# Designing a nanobody against a pyridoxamine 5'-phosphate oxidase family protein

The target is a protein of the pyridoxamine 5'-phosphate oxidase family. Its binding site combines one face of a helix with neighbouring strands and loops.

Target sequence: MTTTPMPVLEELSAAEALRLMAGVPVGRVVFTEGALPAIRPVHFVLDDGGIVFRIVGAQRLADGLHNTVVAFQTDEYQADRGDGWTVTATGHATRITDQDEIARLARQLPLPWSDRGHMFRIEPELVTGRRLTR

Starting nanobody: QVQLVESGGGLVQAGGSLRLSCVVSGSVSNIIFMGWYRQAPGKQRELVAAITGRGLALYVDSVKGRFTISKDNAKKTVYLQMNSLKPEDTADYFCNLLGRRGPLADVWGQGTQVTVSS

In silico complex, binder last:
């Protein structure tokens, strides 16, 4: 019955990207560790538009991540339908150390290990995304 | 319940300015962003500008340099300052809030009309 149309790749506005990001529980922190790129999947929540997550690691990891520029990526893709989206946020990561804030945010995170790891916030400075539709 | 009320629309000559206001009533504990969308007759609603709860302002290219989004947390109000208005800015302008009170809440205002005459 004719050829299947090629999928359309559309650039998302930053607000639509944030809307999509808010609907998924897992993303990837992309950072530099020992002069090499590193990627860690984490559960996260958006708190007033900031990205909050926990990352398990040595104190050296937390110290090296604090006050650095990182990327954070989320996506959702249906391979058998050939549609989905990806969102990347870039910004500074800072460690959350205030115990009242940690307690408040921990109740929001969908974690299997909710009381372990270092808690961080990424303040998005750039938010981009693309949607693939058929 | 959360409600959004826009004001500040009207008729203005090309090159003029308007300031839109959006007042939030009710409580929401986590505001991911608030934004302004617009819809011209026969067109789809489109984003104009957004501001996150932590203050990051985001703009579409067609309004950069002309429009400024800001917020006043004490008044629970988001503003859109529109300068150098053009006839193509003519539309209904809608305030939007994406937030959480547990589940996601996606709330829209009733709109305020902006008409820019040549």
């Amino acid at each position: 019955m004719t050829t299947t149309p090629m999928p359309v790749l559309e650039e998302l506005s930053a607000a639509e990207a944030l809307r999509l990001m808010a609907g998924v529980p897992v993303g990837r922190v992309v950072f530099t560790e020992g002069a090499l790129p590193a990627i860690r999947p984490v559960h996260f929540v958006l708190d007033d538009g900031g990205i909050v997550f926990r990352i398990v690691g040595a104190q050296r990891l937390a110290d090296g991540l604090h006050n650095t520029v990182v990327a954070f990526q989320t996506d959702e893709y249906q391979a058998d339908r050939g549609d989905g989206w990806t969102v990347t946020a870039t910004g500074h990561a800072t460690r959350i150390t205030d115990q009242d804030e940690i307690a408040r945010l921990a109740r929001q995170l969908p974690l299997p290990w909710s009381d372990r790891g270092h808690m961080f916030r990424i303040e998005p400075e750039l938010v981009t995304g693309r949607r693939l539709t058929r | 319940q959360v409600q959004l009320v826009e004001s500040g629309g009207g008729l203005v000559q090309a090159g003029g300015s308007l300031r839109l206001s959006c007042v939030v009533s009710g409580s929401v504990s986590n505001i991911i962003f608030m934004g302004w969308y617009r819809q011209a007759p026969g067109k789809q609603r489109e984003l104009v500008a957004a501001i996150t709860g932590r203050g990051l302002a985001l703009y579409v290219d067609s309004v950069k340099g002309r429009f400024t989004i800001s917020k006043d947390n004490a008044k629970k109000t988001v503003y859109l300052q529109m300068n150098s208005l053009k006839p193509e800015d003519t539309a209904d302008y809608f305030c939007n809030l994406l937030g959480r009170r547990g589940p996601l809440a996606d709330v829209w205002g009733q709109g305020t009309q902006v008409t820019v005459s040549s």

All structures and binding effects described here are computed, and none is measured. Residues are numbered sequentially along each chain, without an antibody numbering scheme.

In the starting model, the binder's Phe33, Tyr37 and CDR3 loop meet the target helix carrying Ala15, Leu18, Arg19 and Ala22. CDR1 and CDR2 converge on target Asp48, and CDR2 also reaches target Glu123 and Pro124. Each candidate edits the best binder so far, called the current lead, and is compared with it.

1. Candidate G53L+R100N gives a large loss in predicted affinity. In the lead, binder Gly53 shares a backbone hydrogen bond with target Asp48, and binder Arg100 bonds to the backbone of target Ala22. The candidate cannot be placed reliably on the target. Leucine may crowd CDR2, or asparagine may be too short to replace arginine, but the two effects cannot be separated.

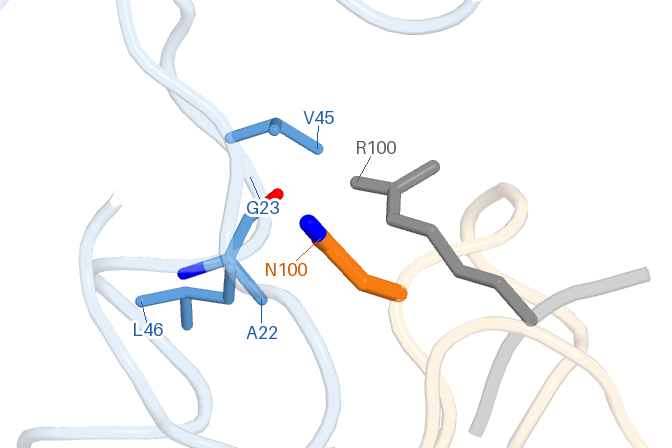
R100N, overlaid on the earlier design's pose near target Ala22 and Leu46, with the old side chain gray, the new one orange and target residues blue. Here and below, any dashes link polar atoms that lie close in one sampled model; the text goes by what most predictions agree on, which may be fewer bonds.

2. Against the target, I32K+R54N makes for a far worse predicted binder. It puts a charge where binder Ile32 rests against the hydrophobic target Leu46, and removes the charge with which binder Arg54 pairs with target Glu123. No dependable complex emerges, and either edit could be responsible.

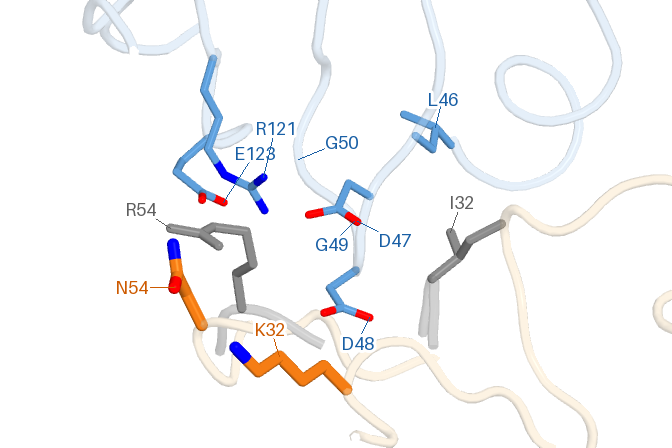
I32K+R54N with target Leu46, Asp48, Arg121 and Glu123.

3. When A57T+A105I is introduced, predicted binding improves, and the candidate becomes the current lead. Neither position, in CDR2 and CDR3 respectively, touches the target consistently before or after. Elsewhere, binder Leu47 gains contact with target Ser13, while binder Asn30 loses its packing against target Asp47. The contacts do not explain the gain or show which edit produces it.

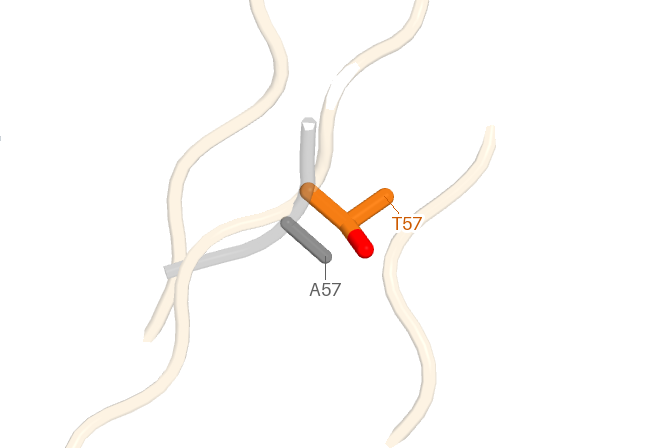
A57T, with no target residue near enough to draw.

4. For F33L+G53S, the predicted effect on binding is strongly unfavorable. The ring of binder Phe33 covers target Ala15 and Leu18 in the lead, whereas the candidate has no trustworthy placement. Leucine may cover the helix less well, and even serine may disturb the backbone shape that glycine allows beside target Asp48.

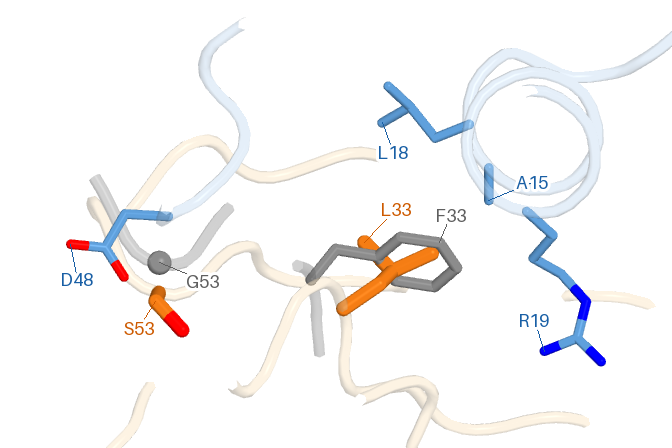
F33L+G53S with target Ala15, Leu18, Arg19 and Asp48.

5. Candidate G53K+L56F brings a large loss in predicted affinity. Binder Lys53 still bonds to target Asp48, but no longer backbone to backbone. Binder Leu56 lies against target Pro124 and Glu125, whereas phenylalanine only grazes target Glu123. CDR1 also rearranges its hydrogen bonds, with binder Asn30 reaching target Gln108, which suggests that the bulkier pair shifts how both loops sit.

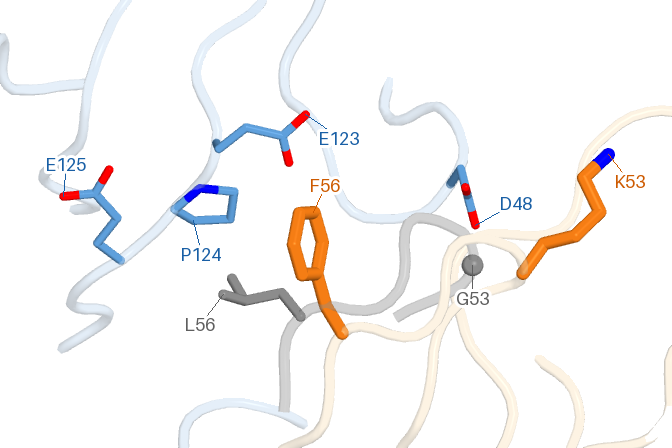
G53K+L56F with target Asp48, Glu123, Pro124 and Glu125.

6. R54L makes for a worse binder in the prediction. Leucine keeps the backbone bond to target Asp48 and still touches target Asp48 and Glu123, but cannot form a salt bridge. Binder Ile31 also loses its bond to target Asp48. Arginine's pairing with the glutamate probably outweighs any repulsion from nearby target Arg121.

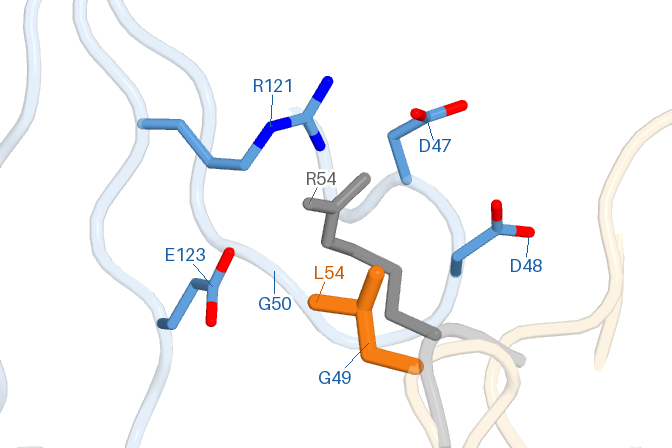
R54L with target Asp48, Arg121 and Glu123.

7. When I31S+F33D enters the current lead, modelled binding declines sharply, leaving no convincing complex. In the lead, binder Ile31 bonds through its backbone to target Asp48, and binder Phe33 sits on target Ala15 and Leu18. Burying aspartate against that nonpolar patch is probably costly, though serine may contribute too.

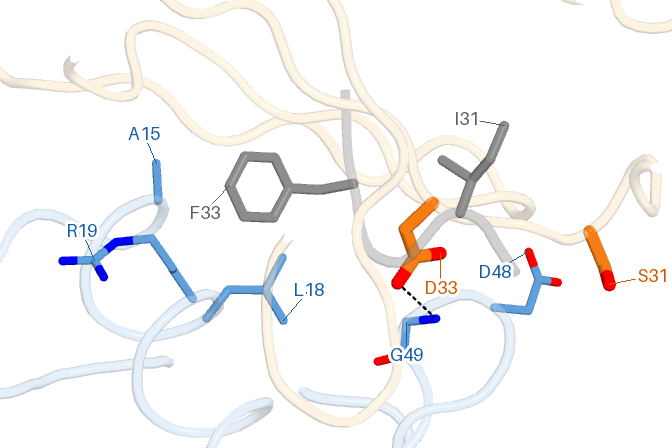
I31S+F33D with target Ala15, Leu18, Arg19 and Asp48.

8. The computed verdict on I31K is strongly unfavorable. The candidate's position on the target becomes uncertain. Binder Ile31 bonds to target Asp48 through backbone atoms that lysine also has, so this contact alone does not explain the loss. The isoleucine side chain may help shape CDR1.

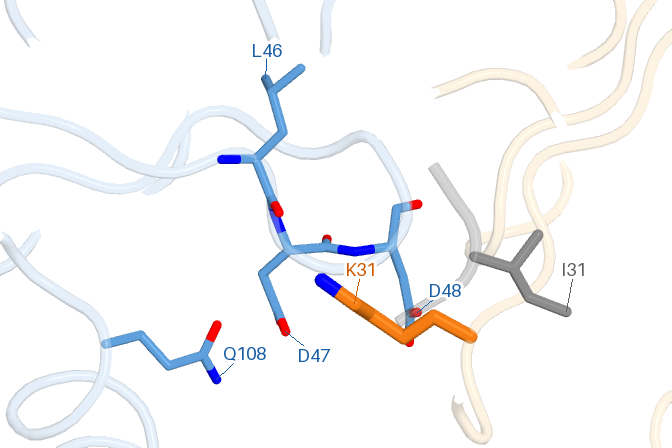
I31K, overlaid on the earlier design's pose near target Leu46, Asp47, Asp48 and Gln108.

9. Candidate I105G shows a large drop in predicted affinity. Binder Ile105 has no lasting contact with the target, yet with glycine no reliable binding mode is found. Since alanine and isoleucine both permit a complex, glycine may make CDR3 too flexible.

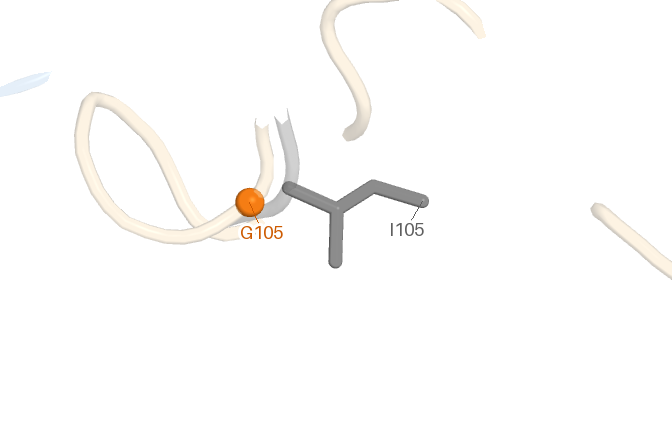
I105G, with no target residue within drawing range.

10. Against the target, L98F makes for a better predicted binder and is carried forward. Binder Leu98 touches target Arg19, while phenylalanine spans both that residue and target Ala22. Binder Phe33 now reaches target Arg19 as well, although binder Leu47 leaves target Ser13. The flat ring appears to fill the space along the helix more completely.

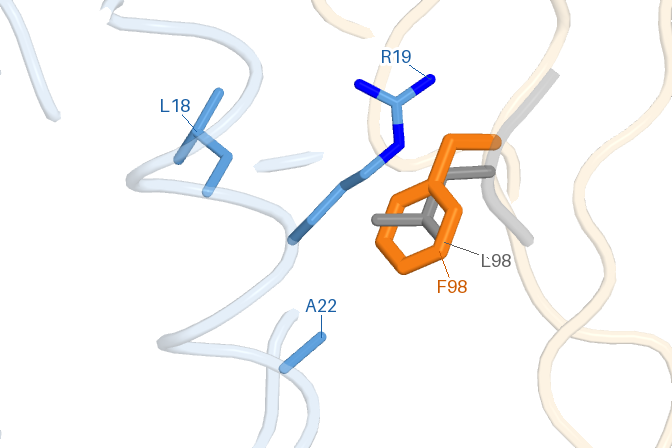
L98F with target Leu18, Arg19 and Ala22.

11. When I32L is introduced into the new lead, predicted binding declines steeply. Both isomers touch target Leu46, but their neighbours change. Binder Asn30 trades its bond to the backbone of target Leu46 for one to target Asp47, and binder Ile31 loses its bond to target Asp48. Isoleucine, which branches closer to the backbone, may keep CDR1 aligned for these bonds.

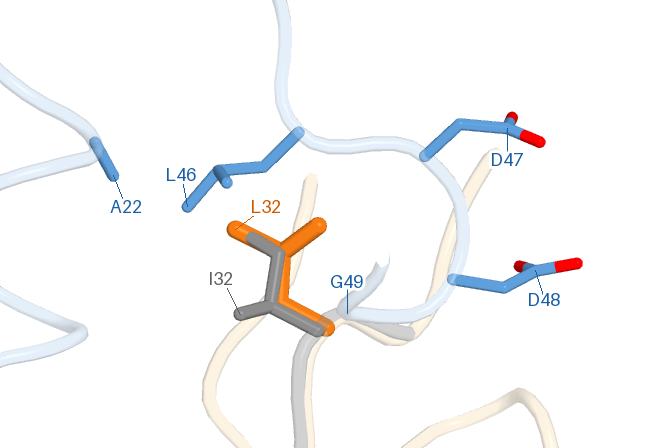
I32L with target Ala22, Leu46, Asp47 and Asp48.

12. For R54S, the predicted effect is strongly unfavorable. Serine retains the backbone bond to target Asp48 and hydrogen-bonds to target Glu123, but gives up arginine's salt bridge and packing. Binder Leu56 also loses target Glu125. Leucine at position 54 keeps some packing and costs less against its own lead, suggesting that both charge and side-chain bulk matter.

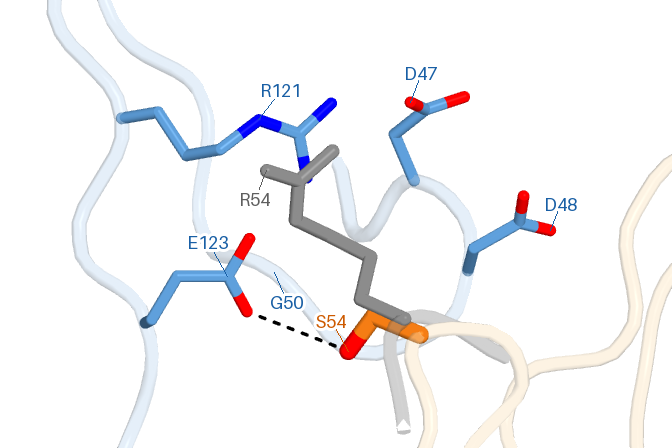
R54S with target Asp48, Arg121 and Glu123.

13. Candidate F98W produces a large loss in expected affinity. Binder Phe98 fits against target Arg19 and Ala22, but the tryptophan candidate cannot be positioned with confidence. A space that favors phenylalanine over leucine may be poorly shaped for a double ring.

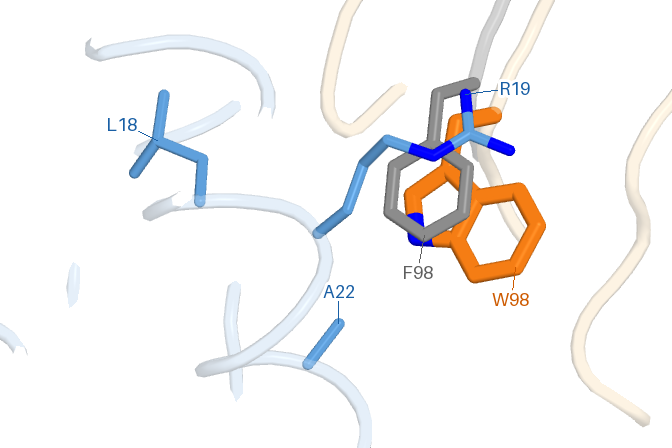
F98W with target Leu18, Arg19 and Ala22.

14. F33L+F98W makes for a far worse modelled binder. Here a complex is obtained, in which binder Leu33 keeps target Ala15 but loses target Leu18 and Arg19. Binder Trp98 touches target Arg19 without reaching target Ala22, and binder Tyr37 loses its hydrogen bond to that arginine. A smaller side chain at position 33 therefore does not compensate for a larger one at 98.

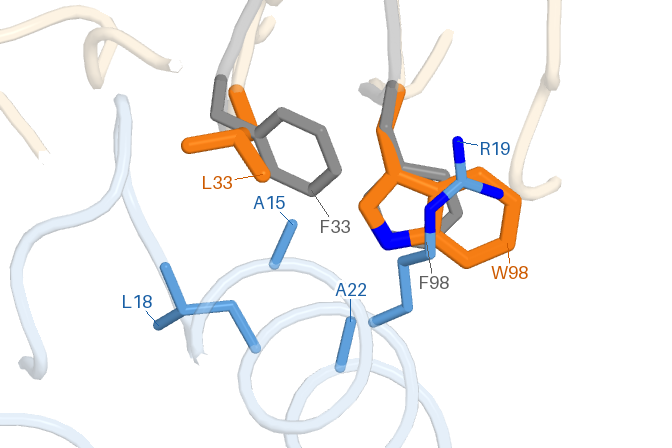
F33L+F98W with target Ala15, Leu18, Arg19 and Ala22.

15. With I32F+L58V in the current lead, predicted binding falls greatly. Binder Val58 still touches target Ala14, and binder Phe32 reaches target Ala22 as well as Leu46. However, CDR1 loses the same hydrogen bonds as with I32L, and binder Arg100 loses its bond to target Ala22. The ring may displace its neighbours, though a cost from valine cannot be excluded.

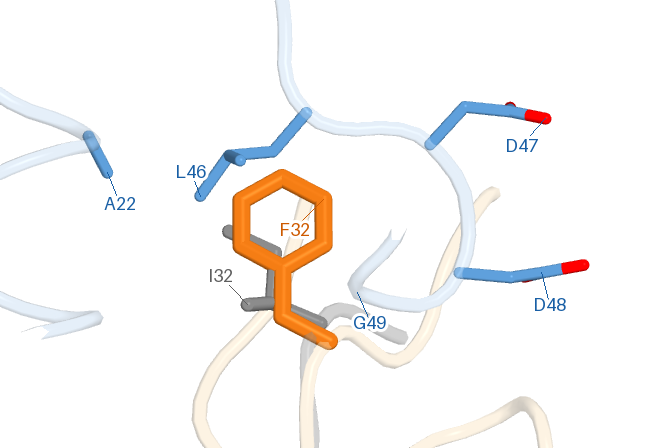
I32F with target Ala22, Leu46, Asp47 and Asp48.

16. The computed call on I32Y is unfavorable. Tyrosine keeps the contact with target Leu46 and adds target Ala22, but binder Arg100 and Leu104 both lose their hold on that alanine. An aromatic ring here seems to compete with CDR3 for the same surface.

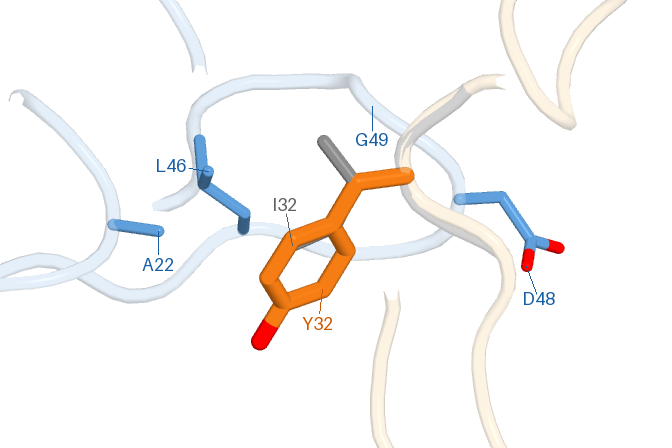
I32Y with target Ala22, Leu46 and Asp48.

17. Candidate L56I yields a gain in predicted affinity and becomes the current lead. Isoleucine preserves leucine's contacts with target Pro124 and Glu125 and adds target Glu123, while binder Leu47 regains target Ser13. Since size and hydrophobicity hardly change, the benefit probably comes from a closer match in shape.

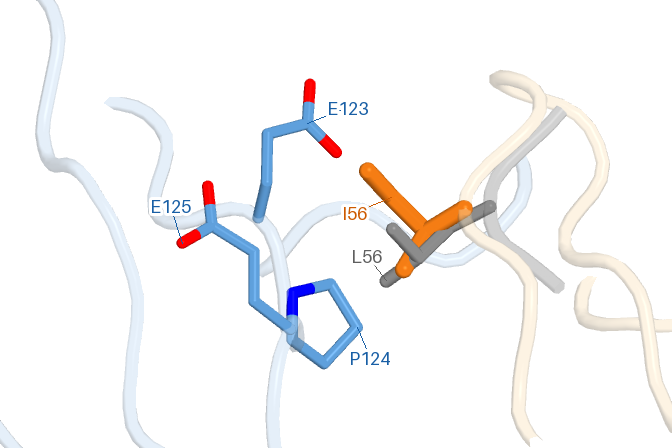
L56I with target Glu123, Pro124 and Glu125.

18. Against the target, L58F makes for an essentially unchanged predicted binder, so the lead keeps leucine. Either side chain lies against target Ala14 and Val127. This nonpolar patch apparently accepts the ring without rewarding it.

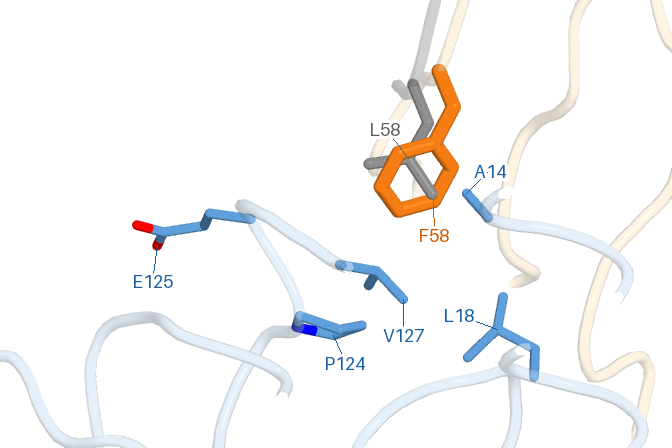
L58F with target Ala14, Leu18, Pro124 and Val127.

The best design overall is candidate 17, which carries L56I+A57T+L98F+A105I. It is predicted to bind far better than the starting nanobody, and its interface is modelled with confidence.

Final sequence: QVQLVESGGGLVQAGGSLRLSCVVSGSVSNIIFMGWYRQAPGKQRELVAAITGRGITLYVDSVKGRFTISKDNAKKTVYLQMNSLKPEDTADYFCNLFGRRGPLIDVWGQGTQVTVSS

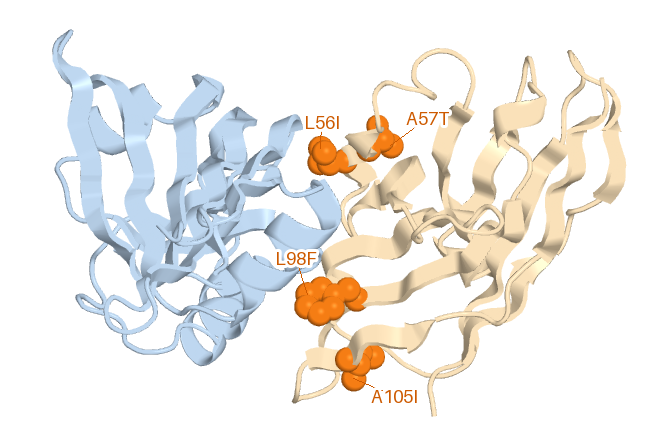
The whole final complex, with the target pale blue, the binder pale orange and the side chains that differ from the start as orange spheres.

Along the target helix, the predictions favor phenylalanine at binder positions 33 and 98, together covering target Ala15, Leu18, Arg19 and Ala22. At 98, both leucine and tryptophan fare worse. Binder Tyr37, Asn96 and Asp106 give target Arg19 polar partners, although no edit tests them, and binder Arg100 bonds to the backbone of target Ala22.

Around target Leu46 and Asp48, the predictions favor preserving the backbone hydrogen bonds, with isoleucine at binder positions 31 and 32. Keeping binder Gly53 is prudent, though it is only replaced in paired edits. Near target Glu123, they favor the long, positive Arg54 and the compact, branched Ile56 on the binder, while position 58 accepts leucine or phenylalanine. The changes they discourage are lysine at 31, leucine or aromatic rings at 32, smaller or charged residues at 33 (again on paired evidence), shorter neutral residues at 54, and glycine at 105, even though that position makes no steady contact with the target.